Designing a minibinder against ribosomal protein uS5

A lone phenylalanine stood out at the site, one aromatic ring among aliphatic and charged side chains. It belonged to our target, the small ribosomal subunit protein uS5 of Clostridioides difficile.

The target sequence: MLRRKPIDAGQLDLQEKVVEVRRVTKVVKGGRNFRFAALVVVGDENGHVGIGAGKAMEVPDAIKKAVEDAKKNLIVVPIVGTTIPHEVRGHFGAGNILIMPAVEGTGVIAGGPARAVLELAGLKDVRAKSLGSNNPRNMVNATIEGLNSLKTVEDIAKLRGKKVEELLG

The starting 64-residue minibinder: PTKEEIARRGVEEFLAIARRKGYKIDDNLYNMHEDLQDFFHRYAKENGVTVGLLLQALFERLDQ

Modelled complex:
């Protein structure tokens, strides 16, 4: 998937949400060496979402770098109405997340890091449950992996030799 | 006031909320109670500062 031609982030109205900021260095004798690591989600709320990481001596700079990284990692999420086409699991490291379609009006039911990904992707009605690590990095990466593995109803119709309407009926 | 001073004021209110409610303070905002996360996002929006500046001010305050 990432080996395809990258999505042109410049054509999208991207919003950003900071998922994690951590200190990644310590004070040493005779001087200080501060670094921060930021993890962010970007998305257009219209089927495009990505995550990125960045490091810098100051938090605002780390976030800026993470945003630029996320723009290079955008994926396309198939949205059917207000939700995803089918249930899926995502895996990353110790992260394991179940993402389930939901009826209109349910809202986004998910832990904070996964919620950020789902909302910025443009999903309005979806449930996600962590089955593994609750670490923010693992959760957002697992959510992205799950969303990136979704098959559209058109993909399923093509594989089965059917029209989309026949599958929905 | 400077944006840095605005951010420091936001951090003091953030910490006051945490003390009043018994919420734990963590190095990672997103491990903390949703009320604290929501406060930083609202405060940033209402006062024309970024969440990044608030987080920088928080880390500096916690180091004192």
């Amino acid at each position: 998937m990432l080996r395809r031609k990258p999505i042109d982030a410049g054509q999208l109205d991207l919003q950003e949400k900071v998922v994690e900021v951590r200190r990644v260095t310590k004070v040493v004798k005779g001087g200080r060496n501060f670094r921060f690591a930021a993890l962010v989600v970007v998305g257009d709320e219209n089927g495009h979402v990505g995550i990125g990481a960045g490091k810098a001596m100051e938090v605002p700079d780390a976030i800026k770098k993470a945003v630029e990284d996320a723009k290079k990692n955008l994926i396309v999420v198939p949205i059917v109405g207000t939700t995803i086409p089918h249930e899926v699991r995502g895996h990353f490291g110790a992260g394991n997340i179940l993402i389930m379609p939901a009826v209109e009006g349910t809202g986004v039911i998910a832990g904070g890091p996964a919620r950020a990904v789902l909302e910025l992707a443009g999903l309005k009605d979806v449930r996600a449950k962590s089955l593994g690590s609750n670490n923010p990095r693992n959760m957002v990466n697992a959510t992205i992996e799950g969303l990136n593995s979704l098959k559209t109803v058109e993909d399923i119709a093509k594989l089965r030799g059917k029209k989309v309407e026949e599958l929905l009926g | 006031p400077t944006k840095e001073e605005i951010a420091r004021r936001g951090v003091e209110e953030f910490l006051a909320i945490a003390r009043r409610k018994g919420y734990k303070i963590d190095d990672n905002l997103y491990n903390m109670h949703e009320d604290l996360q929501d406060f930083f996002h609202r405060y940033a929006k209402e006062n024309g500062v970024t969440v990044g500046l608030l987080l920088q001010a928080l880390f500096e305050r916690l180091d004192q």

In each round, a script changed the best design so far, the incumbent. All structures and outcomes were computed predictions, and experiments might tell a different story.

Round 1. With E34P+L55I, binding was expected to increase relative to the start, which had no reliable placement on the target. The binder's I55, in helix 3, now rested against target V21 and V59, while its P34 made no lasting contact. Isoleucine plausibly suited those two valines, though neither change was tested alone. Both were carried forward.

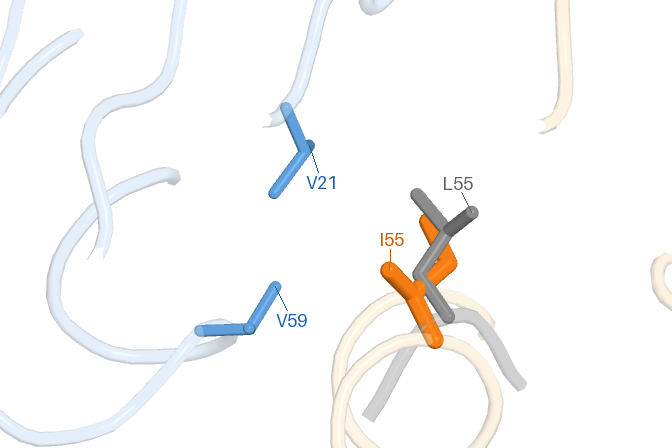
L55I beside target V21 and V59, with the old side chain gray, the new one orange and target residues blue. Each close-up shows one of several predicted models, with close polar atoms joined by dashes; only those that persist from model to model count as bonds in the text.

Round 2. The binder bearing T2S+P34E+T50S was predicted to stick better than the incumbent, and replaced it. Binder positions 2 and 34 had no stable contact before or after, and S50 only grazed target P60, as threonine had. The contacts did not explain the gain.

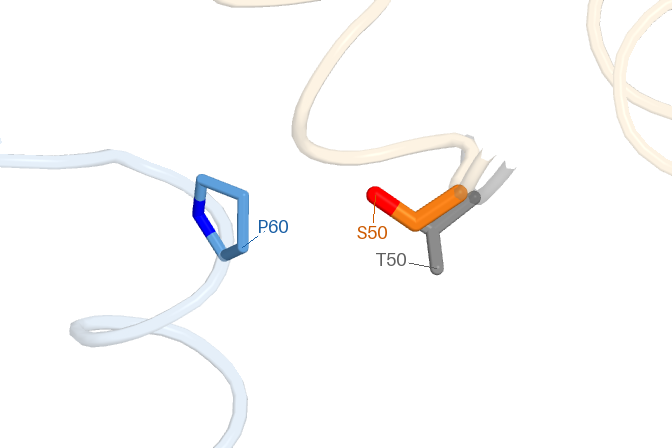
T50S beside target P60.

Round 3. Following N28F+G52P+L53I, the binder was expected to bind far less tightly, and could no longer be placed reliably. Its N28 had lain against target E20, G52 had skimmed target V59, P60 and I63, and L53 had brushed that same proline. Extra bulk at 28 or 52 may have crowded the interface. The incumbent stayed.

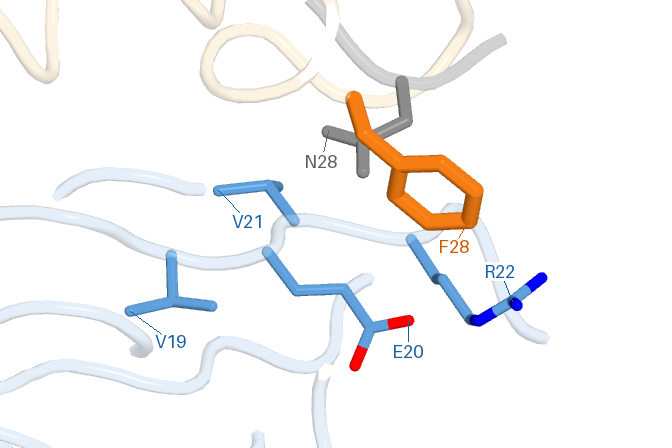
N28F with target V19, E20, V21 and R22.

Round 4. For D27W+Y30L+Q56M, predicted binding deteriorated sharply, and no convincing complex formed. In the incumbent, which was retained, D27 grazed target V21, Y30 covered target V18 and V19, and Q56 hydrogen-bonded to the backbone of target V59. Methionine lacked the amide for that bond, but any of the three changes could have contributed.

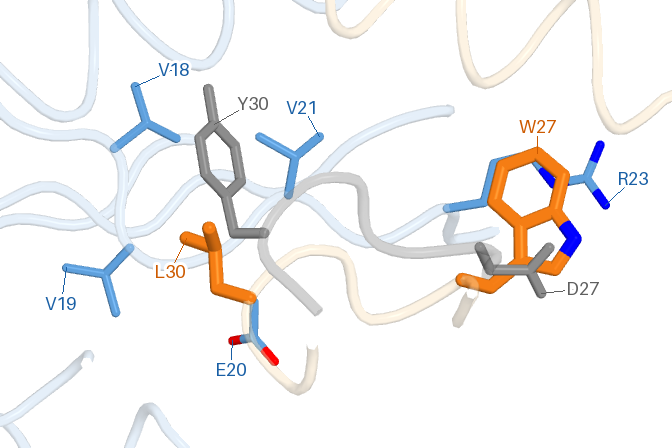
D27W+Y30L with target V18 through V21 and R23.

Round 5. When S50V went into the binder, computed affinity rose. Serine in this loop had only brushed target P60, whereas valine settled against it, probably offering the proline ring a better nonpolar partner. This design became the incumbent.

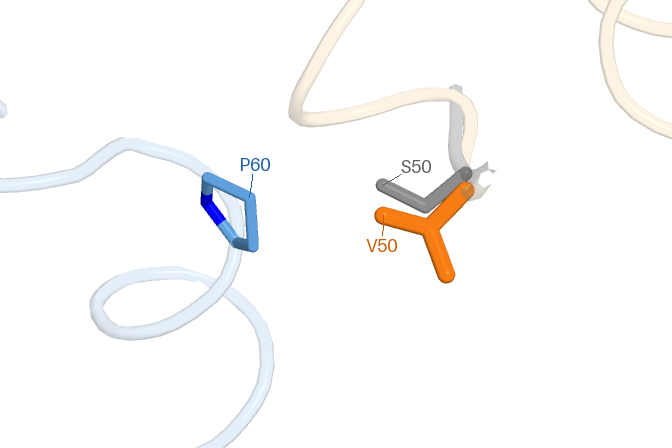
S50V beside target P60.

Round 6. E34P yielded a binder predicted to grip about as firmly as the incumbent, and was not kept. Neither side chain at this helix 2 position held on to the target. Binder F59 lost its packing against target R23, at no evident cost.

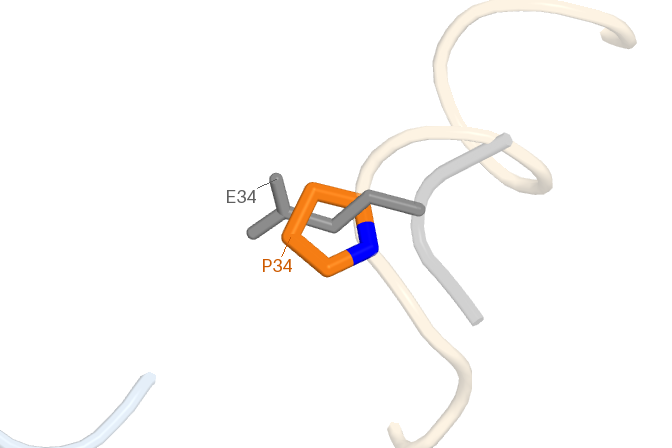
E34P, with no target residue near enough to draw.

Round 7. With F14M+A16E, binding was expected to decrease greatly, and the pair was dropped. Neither helix 1 position engaged the target before or after, yet the interface shifted. Binder V50 lost its packing with target P60, and binder Q56 with target F36 and E58. New contacts, including a salt bridge from binder E34 to target R115, did not compensate. Perhaps the changes disturbed the binder's own fold.

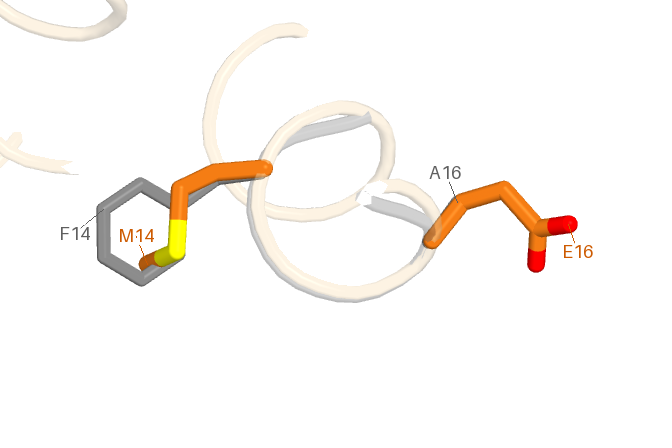
F14M+A16E, with the old binder overlaid on the new pose and no target residue near enough to draw.

Round 8. The binder bearing N47H was predicted to stick worse, and was set aside. Neither residue at this helix 2 position made a lasting target contact, and binder L53 gained packing against target P60. That left the loss unexplained.

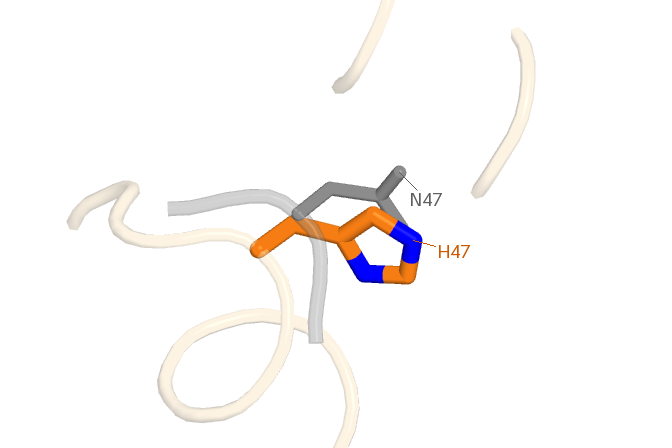
N47H, with no target residue within drawing range.

Round 9. Following I55L+Q56E, the binder was expected to bind far less tightly, and had no dependable placement. Its I55 had nestled against target V21 and V59, while Q56 had hydrogen-bonded to target E58 and the V59 backbone. One change altered shape and the other added charge, and this round could not separate them. Neither was kept.

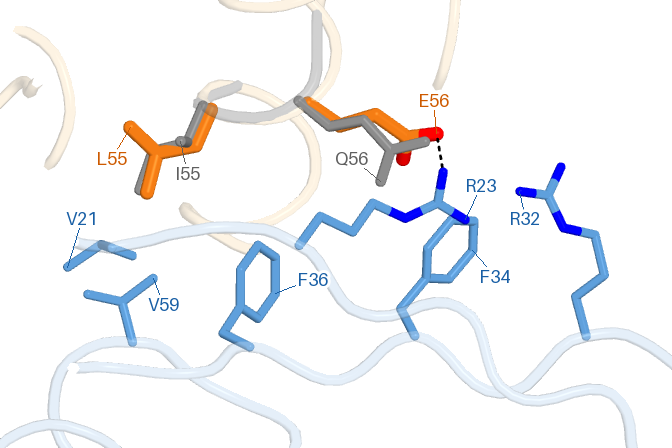
I55L+Q56E near target V21, R23, F36 and V59, with the old binder overlaid on the new pose.

Round 10. For E34P+Y43F+V50S, predicted binding persisted about unchanged, and the incumbent stayed. Binder positions 34 and 43 still lacked stable contacts, while S50 went back to grazing target P60. Either valine's earlier advantage depended on context, or the accompanying changes offset its loss.

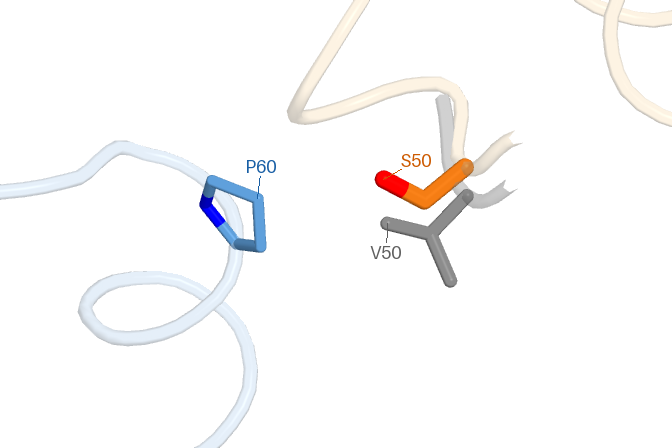
V50S beside target P60.

Round 11. When Q56E alone went into the binder, computed affinity fell steeply. Glutamate still lay against target F36, E58 and V59, but the hydrogen bonds to E58 and the V59 backbone vanished. The likely reason was that an amide able to donate hydrogen bonds had become a negative charge beside another glutamate. Added packing of binder F59 against target V59 did not rescue the change, which was discarded.

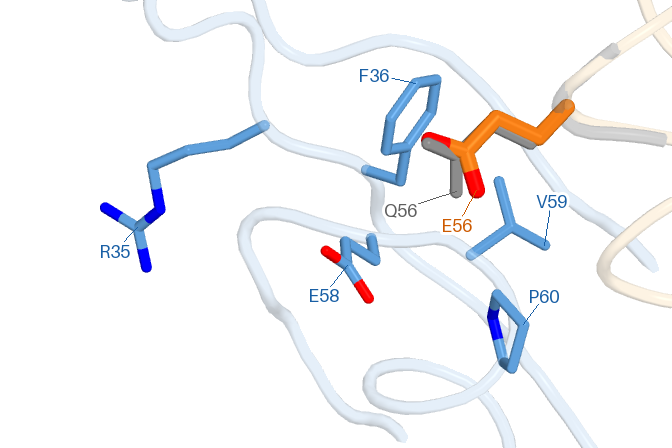
Q56E among target R35, F36, E58, V59 and P60.

Round 12. G52V+Q56K+E60Y yielded a binder predicted to grip far less firmly, with no credible docking, so the incumbent remained. Binder E60 had made no stable contact, which pointed suspicion at the other two positions. Valine may not have fitted where glycine skimmed the target helix, and lysine, though opposite in charge to target E58, probably could not reproduce glutamine's hydrogen bonds.

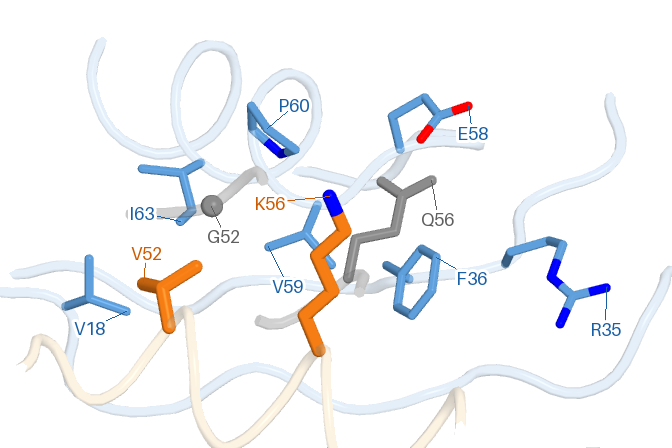
G52V+Q56K with target F36, E58, V59, P60 and I63.

Round 13. With N28Y, binding was expected to decrease greatly, and the binder found no reliable position. Its asparagine had lain against target E20 and hydrogen-bonded to the backbone of target V21. As with phenylalanine in round 3, a large ring seemed a poor substitute for a small amide beside this strand. Asparagine stayed.

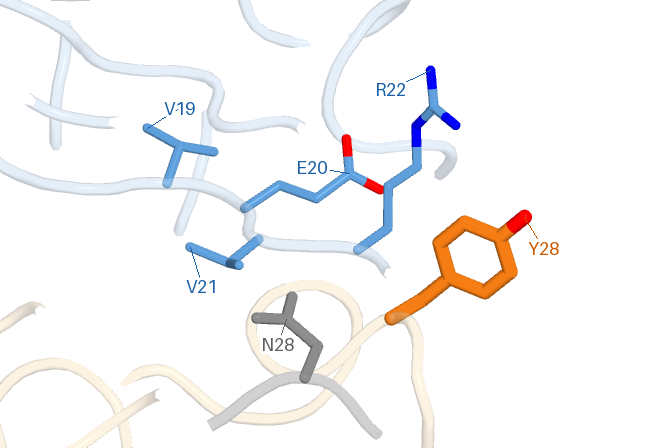
N28Y with target V19, E20, V21 and R22.

Round 14. The binder bearing Y30V was predicted to stick worse, and was not adopted. Valine kept target V19 but traded V18 for G112 and P113. Binder E34 paired with target R115 while nearing the like charge of target E119, and binder Q56 and F59 both lost their packing against target F36. The smaller side chain apparently let the binder slip.

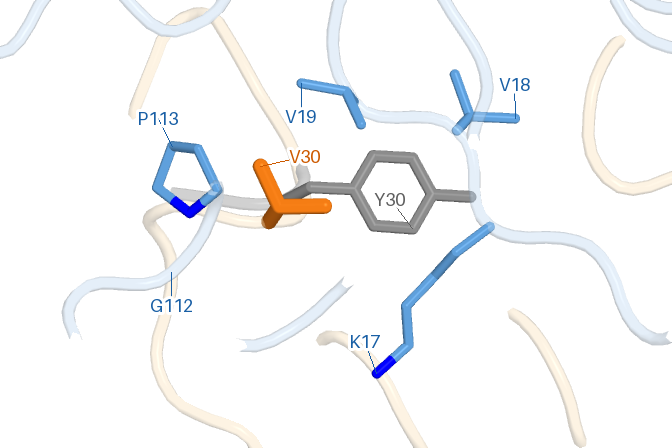
Y30V near target V18, V19, G112 and P113, with the old binder overlaid on the new pose.

Round 15. Following D27V, the binder was expected to bind far less tightly, and the incumbent stood. Aspartate had only grazed target V21, and valine made no lasting contact. Yet binder N28, Q56 and F59 lost their packing against target E20, E58 and F36, respectively. Aspartate often stabilizes turns, and may have held this loop in shape.

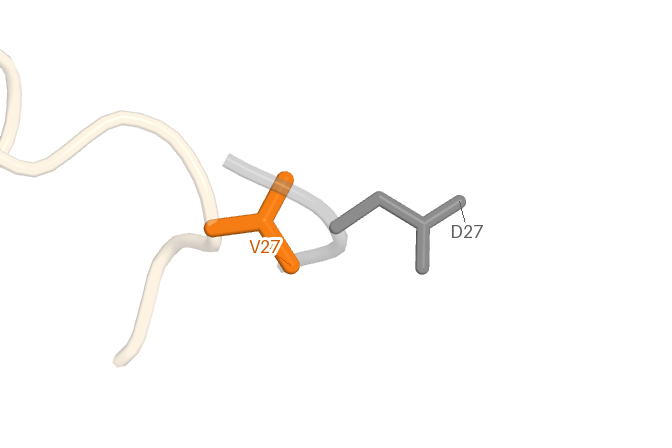
D27V, with no target residue close enough to show.

The best design came from round 5 and differed from the start by T2S+T50V+L55I. Its predicted binding was far better than the start's, and its interface was modelled with moderate confidence.

Its sequence: PSKEEIARRGVEEFLAIARRKGYKIDDNLYNMHEDLQDFFHRYAKENGVVVGLLIQALFERLDQ

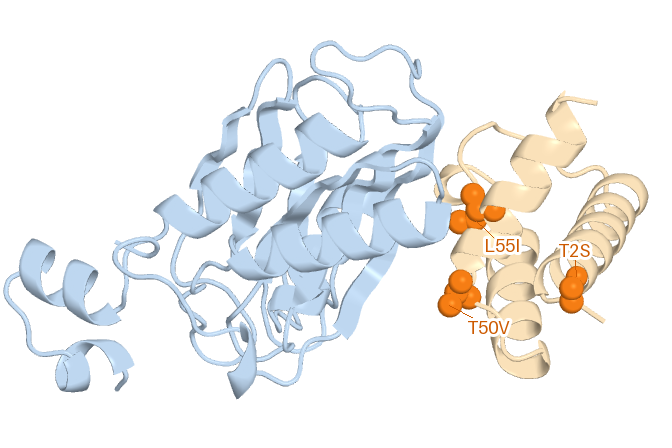
The whole final complex, with the target pale blue, the binder pale orange and side chains that differ from the start as orange spheres.

So what did this target want? The predictions favored nonpolar cover for its valines: binder I55 against target V21 and V59, and the large ring of binder Y30 over target V18 and V19. Binder V50 against target P60 helped, though not demonstrably in every context. Binder F59 lay against target V21, R23 and F36, and binder D63 formed a salt bridge with that arginine, but neither was varied.

Most clearly, the predictions favored two binder amides that reached the target's backbone, N28 at target V21 and Q56 at target V59. They argued against an aromatic ring at binder position 28, a charge at 56, and valine at 27 or 30. Less directly, they favored keeping the binder's G52 small and leaving its helix 1 pair, F14 and A16, undisturbed.